# Side chains at the interface of a minibinder and a bacterial regulator

The target is a bacterial metal-sensitive transcriptional regulator.

Target sequence: MTENASPQAENRESSHSHPHSDFDSHPHVHSEESLRRIVNRLSRLEGHIRGVKTMVSESRPCPEVLMQIAAVRGALDRVARMILDEHLSECITRASKEGNIDTELEELKAALDRFLP

Starting minibinder sequence: SRKARLLAKAKRTLDRRLGKVVKMLNKFFDDIDAAHKGLMAELATGINAGKTRRKLAALARKKERVINKLLGMLGKVVKAYQAKVKAIRAMS

Predicted complex (target, then binder):
């Protein structure tokens, strides 16, 4: 494989320098910005999978293909974690504004039960 | 206004405390995933499979306990924020 299958669209939003009045406070992203990052990572995965398809079509050795499959699985797990983090943030934001955190926590628990092994 | 400043401070405190619990959740997700993968690899060897299956059951119980604890912490953080906002809005 001579082509770079890992685009450089890594999200670099992890900055921790913030004002004195609220130590450690860091507004990471609004919901729209988080969705953009998730979509960008999914776009990178789409390209990675196309690269694996090409490797199979070119009869690349099975161990090389399986290594790339493992990398795709790991990257997809990271995207799923980002989606869970966004879901968590949205649930808490709604509950903070609308006053029913217990209902939101039940929904979040159900989502975690479905996702985590 | 004074109320607006207090509400903004309460929101910053909420965001900070939420961030800490989310970080704990993410670290726990990493830890449980690594532990699960290790036990599945051990199970694949066929050696001491009964003991390994008991370890997997124990891991599942720990997962349930820790998730419930961390979600409980989130609930407490949000409820404290809601109480603070109510108090600020009730000020003269």
């Amino acid at each position: 494989m001579t082509e770079n299958a890992s685009p450089q669209a890594e999200n670099r939003e992890s900055s921790h320098s913030h004002p004195h009045s609220d130590f450690d406070s860091h507004p990471h992203v609004h919901s729209e910005e988080s969705l953009r990052r998730i979509v960008n990572r999914l776009s990178r995965l789409e390209g990675h999978i196309r690269g694996v398809k090409t490797m199979v079509s070119e009869s690349r050795p099975c161990p090389e293909v399986l290594m790339q499959i493992a990398a795709v699985r790991g990257a997809l797990d990271r995207v799923a974690r980002m989606i869970l983090d966004e879901h968590l943030s949205e649930c808490i934001t709604r509950a903070s504004k609308e006053g029913n955190i217990d209902t939101e926590l039940e929904e979040l628990k159900a989502a975690l039960d479905r996702f985590l092994p | 206004s004074r109320k607006a400043r207090l509400l903004a401070k309460a929101k910053r405190t909420l965001d900070r405390r939420l961030g800490k619990v989310v970080k704990m959740l993410n670290k726990f997700f990493d830890d449980i995933d690594a532990a699960h993968k290790g036990l599945m690899a051990e199970l694949a060897t066929g050696i001491n499979a009964g003991k390994t299956r008991r370890k997997l059951a124990a891991l599942a119980r720990k997962k349930e306990r820790v998730i419930n604890k961390l979600l409980g912490m989130l609930g407490k953080v949000v409820k404290a924020y809601q109480a603070k906002v109510k108090a600020i809005r009730a000020m003269s």

Every structure and binding outcome here comes from computation, not from experiment.

## Along the binder's two helices

Trial 1 changes L to V at position 25 and Q to S at position 82. This binder is predicted to engage the target less tightly than the parent sequence, meaning the best design so far. In the parent, binder L25 grazes target L88, and binder Q82 hydrogen-bonds to the backbone of target A95. Shorter side chains may fall out of reach, but the variant has no reliable pose to check.

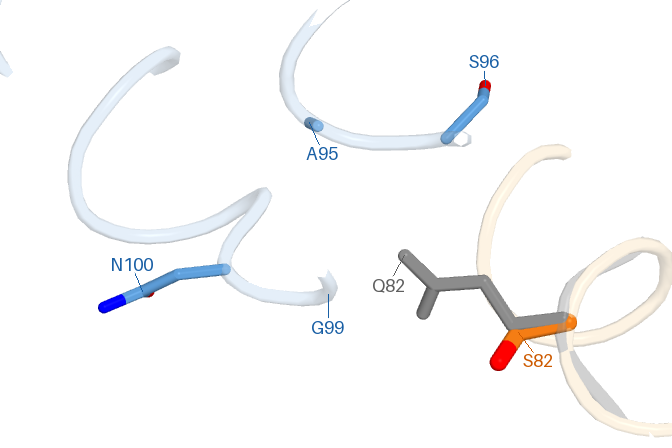
Q to S at position 82, overlaid on the parent's pose, with the old side chain gray, the new one orange, and target A95, S96, G99 and N100 blue. Dashes in these pictures mark polar contacts in a single prediction; the text follows the consensus of the predictions, so the two can differ.

Trial 2, V to I at position 22 with L to V at position 74, gives a computed loss in affinity. Binder V22, on helix 1, rests against target L88, and binder L74, on helix 2, against target I92. The variant's placement is uncertain, but both substitutions stay hydrophobic, which suggests that shape matters at one or both sites.

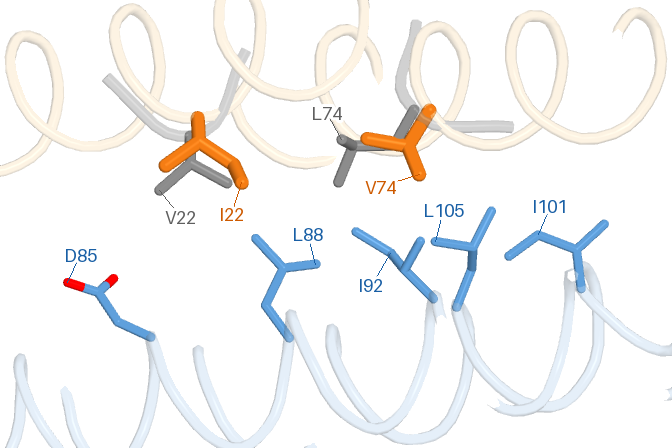
V to I at position 22 and L to V at position 74, with target L88 and I92.

Trial 3 makes T to K at position 13 and F to N at position 29. Predicted binding strength is lower than for the parent sequence. Binder T13 has no lasting target contact, whereas F29 lies against target R81, L112 and L116. No dependable pose emerges, and a small polar amide may cover those leucines poorly, though the two substitutions cannot be separated.

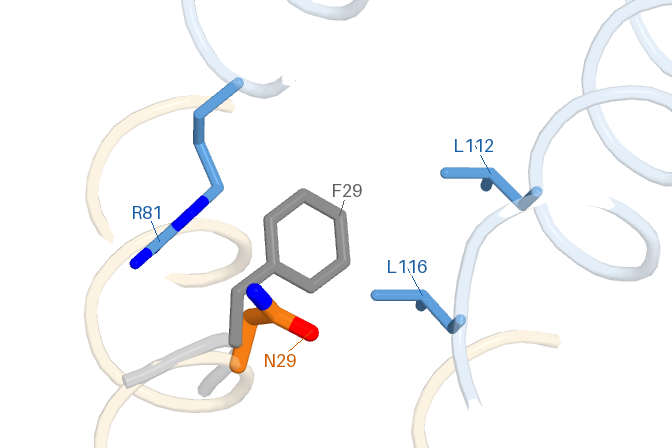
F to N at position 29, overlaid on the parent's pose beside target R81, L112 and L116.

In trial 4, E to D at position 64 with I to N at position 67 is expected to weaken binding. Binder E64 forms a salt bridge with target K109, close to the like charge of target D113, and binder I67 touches target L112. The new contacts are unresolved, but a shorter acid could strain the bridge, and asparagine gives up hydrophobic surface.

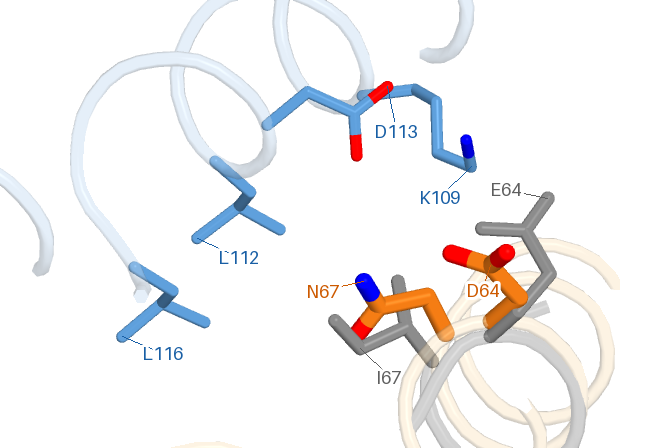
E to D at position 64 and I to N at position 67, overlaid on the parent's pose with target K109, L112, D113 and L116.

Trial 5 changes only F to M at position 29, and the binder is predicted to hold the target about as tightly as the parent sequence does. The pose shifts, with methionine keeping target R81 and L116 but losing L112. A flexible hydrophobic chain seems an adequate stand-in for the ring. The parent keeps F29.

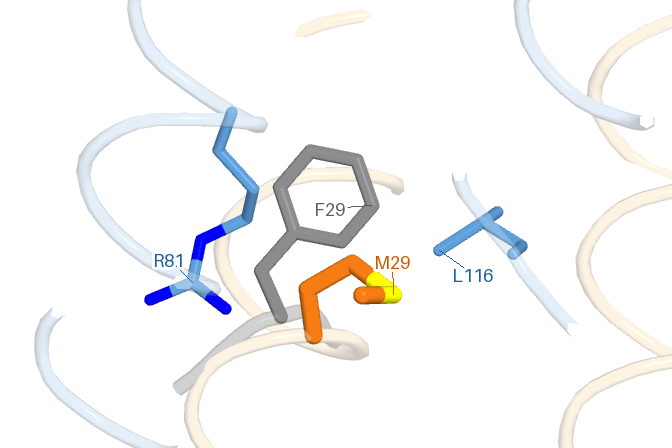
F to M at position 29 beside target R81 and L116, with the old binder overlaid on the new pose.

Trial 6, Y to E at position 81, brings a modelled loss in affinity. Binder Y81 leans on target S96, and the glutamate variant cannot be placed with confidence. The ring probably offers a broad packing surface that a charged chain lacks.

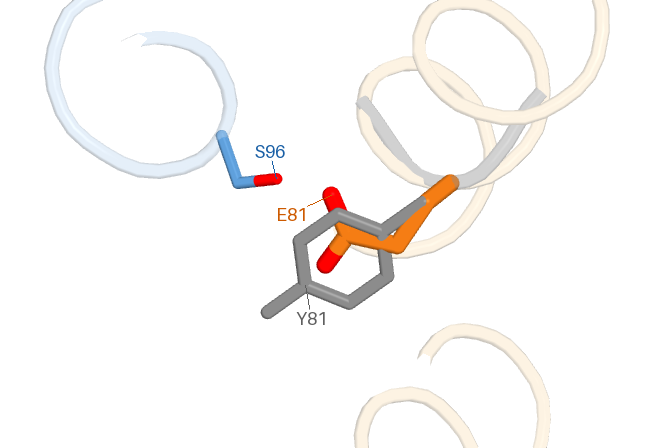
Y to E at position 81, overlaid on the parent's pose next to target S96.

Trial 7 pairs F to Y at position 29 with L to W at position 71, and computed binding strength falls below the parent's. Binder L71 nestles among target L105, L108, K109 and L112, and binder F29 also meets L112. Tryptophan may crowd this patch, or the tyrosine hydroxyl may be costly to bury. Without a trustworthy pose, both remain possible.

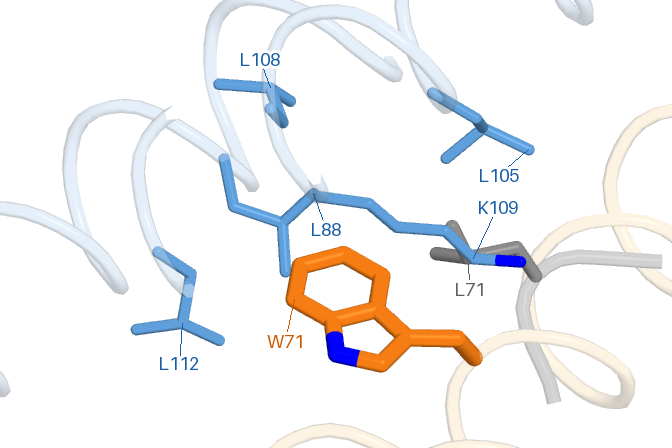
L to W at position 71, with target L88, L105, L108, K109 and L112.

In trial 8, F to E at position 29 with Q to F at position 82 is predicted to weaken binding. Glutamate would put a charge beside target L112 and L116, while a phenylalanine side chain cannot hydrogen-bond to target A95. Either could hurt, and the bound arrangement is unclear. The starting design remains the parent sequence.

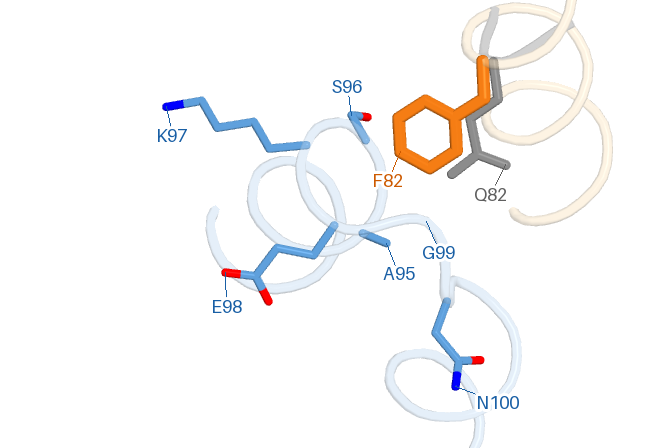
Q to F at position 82, overlaid on the parent's pose along target A95 to N100.

## Around target I92 and I101

Trial 9 changes L to A at position 18. This binder is predicted to engage the target far more tightly than the parent sequence does. Alanine still touches target I92, as leucine did, and binder N26 gains hydrogen bonds to target R81, including one involving backbone. The smaller side chain plausibly lets helix 1 settle better against the target. This variant becomes the parent sequence.

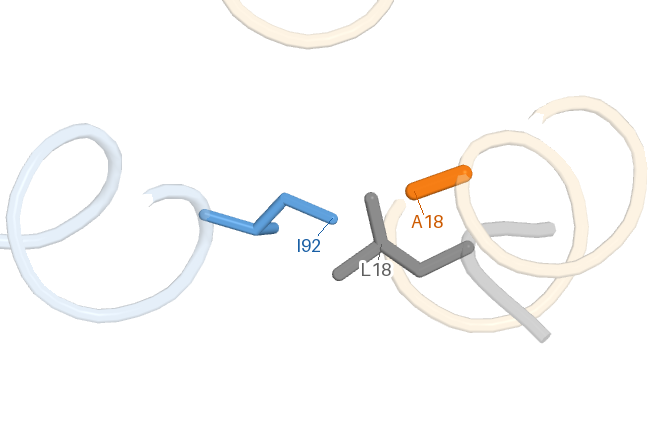
L to A at position 18, with target I92.

Trial 10, G to K at position 75 with R to K at position 89, shows essentially no change in computed affinity. Binder G75 only skims target I101 and L105, while lysine lies against both and forms a salt bridge with target D102. Binder K63 also gains a hydrogen bond to the backbone of target L116. However, binder K79 loses its own bridge to D102, which may offset the gains. Position 89 makes no steady contact either way, and neither substitution is kept.

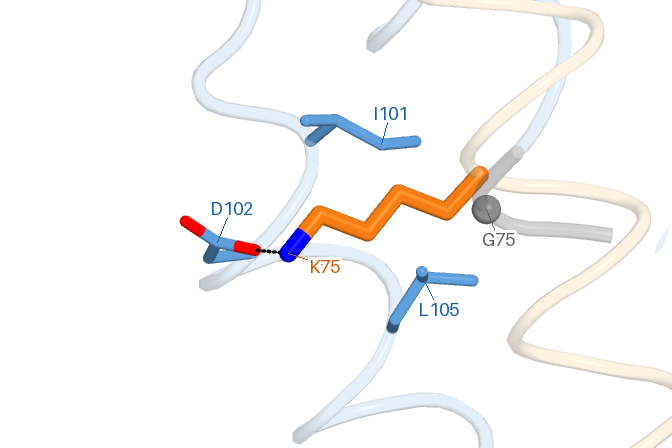
G to K at position 75, with target I101, D102 and L105.

Trial 11 combines F to M at position 29 with Q to R at position 82. Predicted binding strength is higher than for the parent sequence, and both substitutions carry forward. Binder R82 keeps the hydrogen bond to the backbone of target A95, adds one to that of G99, and rests on target S96 and I101. Arginine's length and multiple donors suit such a run of backbone carbonyls.

Binder M29 retains target R81 and L84 along with L116, but leaves L112, which binder L25 and I67 now pick up. Binder L71 loses target L105. Methionine alone was neutral in trial 5, hinting that arginine helps, but that comparison used a different parent.

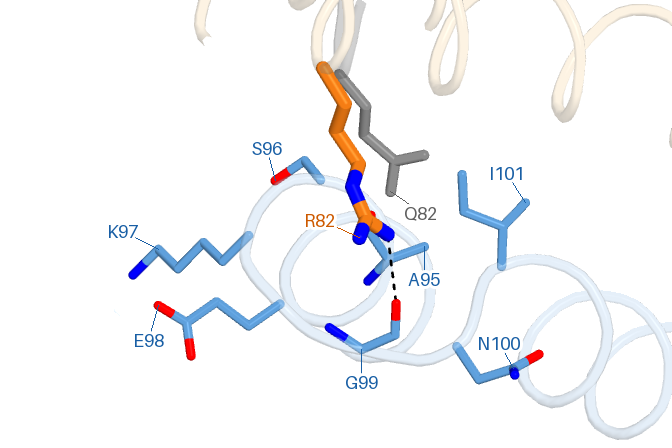
Q to R at position 82, with target A95 to I101.

In trial 12, V to W at position 78 with K to A at position 79 is expected to weaken binding sharply. Binder V78 fits against target A95, S96 and I101, while binder K79 touches I101 and pairs with target D102. The variant has no convincing pose. Tryptophan may be too bulky for the site, and alanine cannot keep the salt bridge.

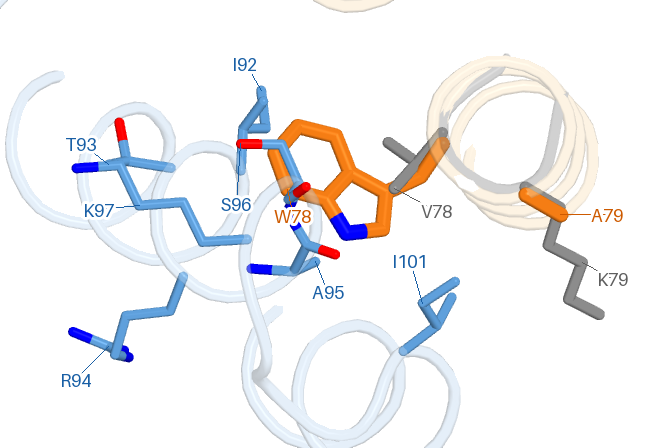
V to W at position 78 and K to A at position 79, overlaid on the parent's pose near target A95, S96 and I101.

Trial 13 makes I to V at position 67 and R to Y at position 82. The modelled binder holds the target far less tightly than the parent sequence does. Valine trims a side chain that meets target K109, L112 and L116, and tyrosine is unlikely to reproduce arginine's bonds to the target backbone at A95 and G99. The new geometry is too uncertain to apportion the loss.

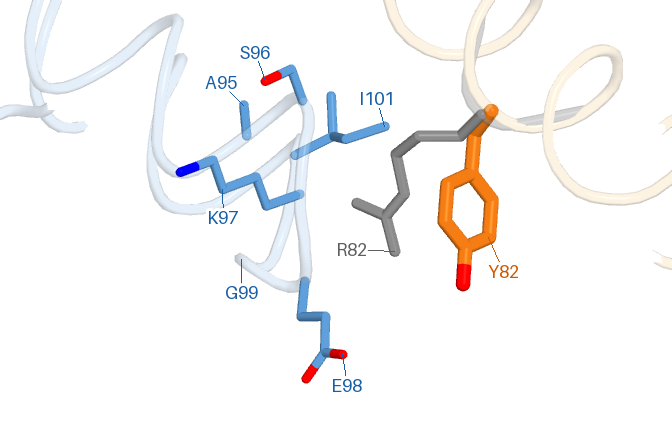
R to Y at position 82, overlaid on the parent's pose near target A95, S96, G99 and I101.

## The flanks and middle of the interface

Trial 14, L to F at position 14 with D to L at position 33, yields a predicted gain in affinity. Binder L14 only brushes target S96, whereas phenylalanine lies against target F23, I92 and S96. Binder D33 has no stable partner, whereas leucine reaches target F115 and L116. Binder K11 also gains target F23, and binder M29 adds target L112 and F115. Wider hydrophobic coverage likely explains the gain, though neither substitution is tested alone. Both enter the parent sequence.

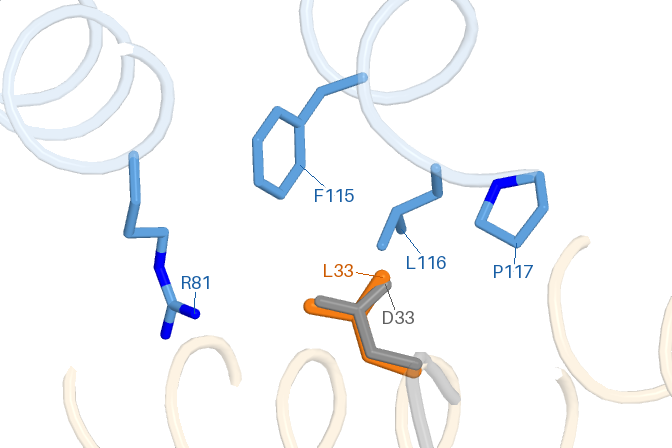
D to L at position 33, with target R81, F115, L116 and P117.

Trial 15 changes L to Y at position 74, and computed binding strength is lower than the parent's. Tyrosine stays against target I92 and adds hydrogen bonds to the backbone of target C91 and I92. Meanwhile, binder V22 trades target L88 for I92, binder K11 loses target F23, and binder M29 loses target L112. The larger ring seems to disturb more packing than its new bonds repay, so leucine stays.

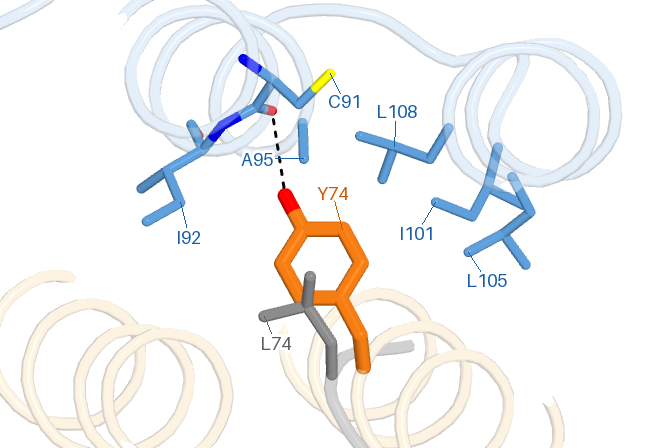
L to Y at position 74, with target C91, I92, A95 and their neighbors.

In trial 16, N to D at position 26 with K to E at position 79 leaves predicted binding about unchanged. Binder D26 turns a hydrogen bond with target R81 into a salt bridge and keeps the backbone bond, but sits near the like charge of target D85. Binder E79 scarcely reaches target I101, where lysine rested, and binder K11 loses target F23. Gains and costs may cancel, and the parent sequence stands.

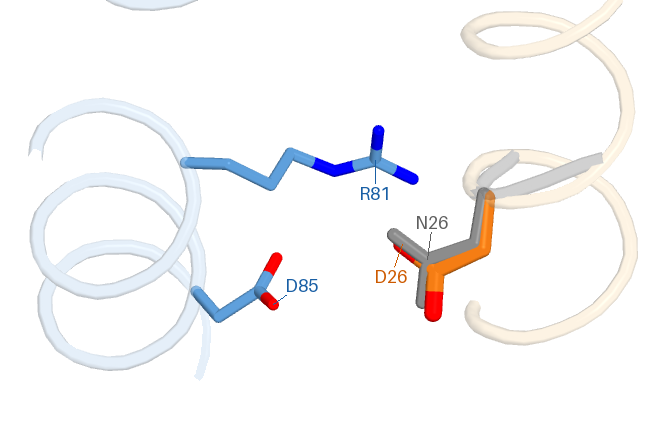
N to D at position 26, with target R81 and D85.

## The whole interface

The best design is the trial 14 variant, predicted to bind far more strongly than the start. It differs by carrying F14, A18, M29, L33 and R82.

Final sequence: SRKARLLAKAKRTFDRRAGKVVKMLNKFMDDILAAHKGLMAELATGINAGKTRRKLAALARKKERVINKLLGMLGKVVKAYRAKVKAIRAMS

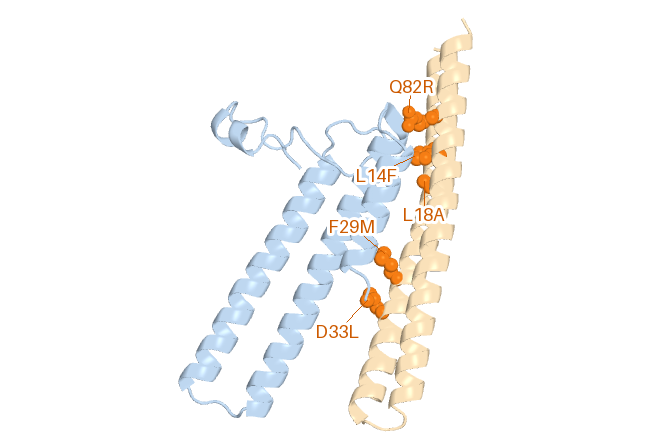
The final complex, with the target pale blue, the binder pale orange, and side chains that differ from the start as orange spheres.

The predictions favor a broad, closely fitted hydrophobic face. On binder helix 1, that means a small alanine at position 18, methionine or phenylalanine at 29, and the pairing of F14 and L33 to cover target F23, I92, F115 and L116. Aliphatic side chains at binder positions 22, 25, 67, 71, 74 and 78 fill in along target L88, I92, I101, L108 and L112, and tyrosine suits binder position 81.

Polar contacts border this face. Binder N26 and D30 hold target R81, binder E64 pairs with target K109, and binder K63 and R82 donate hydrogen bonds to the target backbone.

The predictions disfavor leucine at binder position 18, tyrosine at 74 and glutamate at 81. Paired substitutions also caution against tryptophan at 71 or 78, asparagine or glutamate at 29, valine or asparagine at 67, and serine or an aromatic ring at 82. An extra salt bridge or hydrogen bond need not improve predicted binding when it comes at the expense of existing contacts.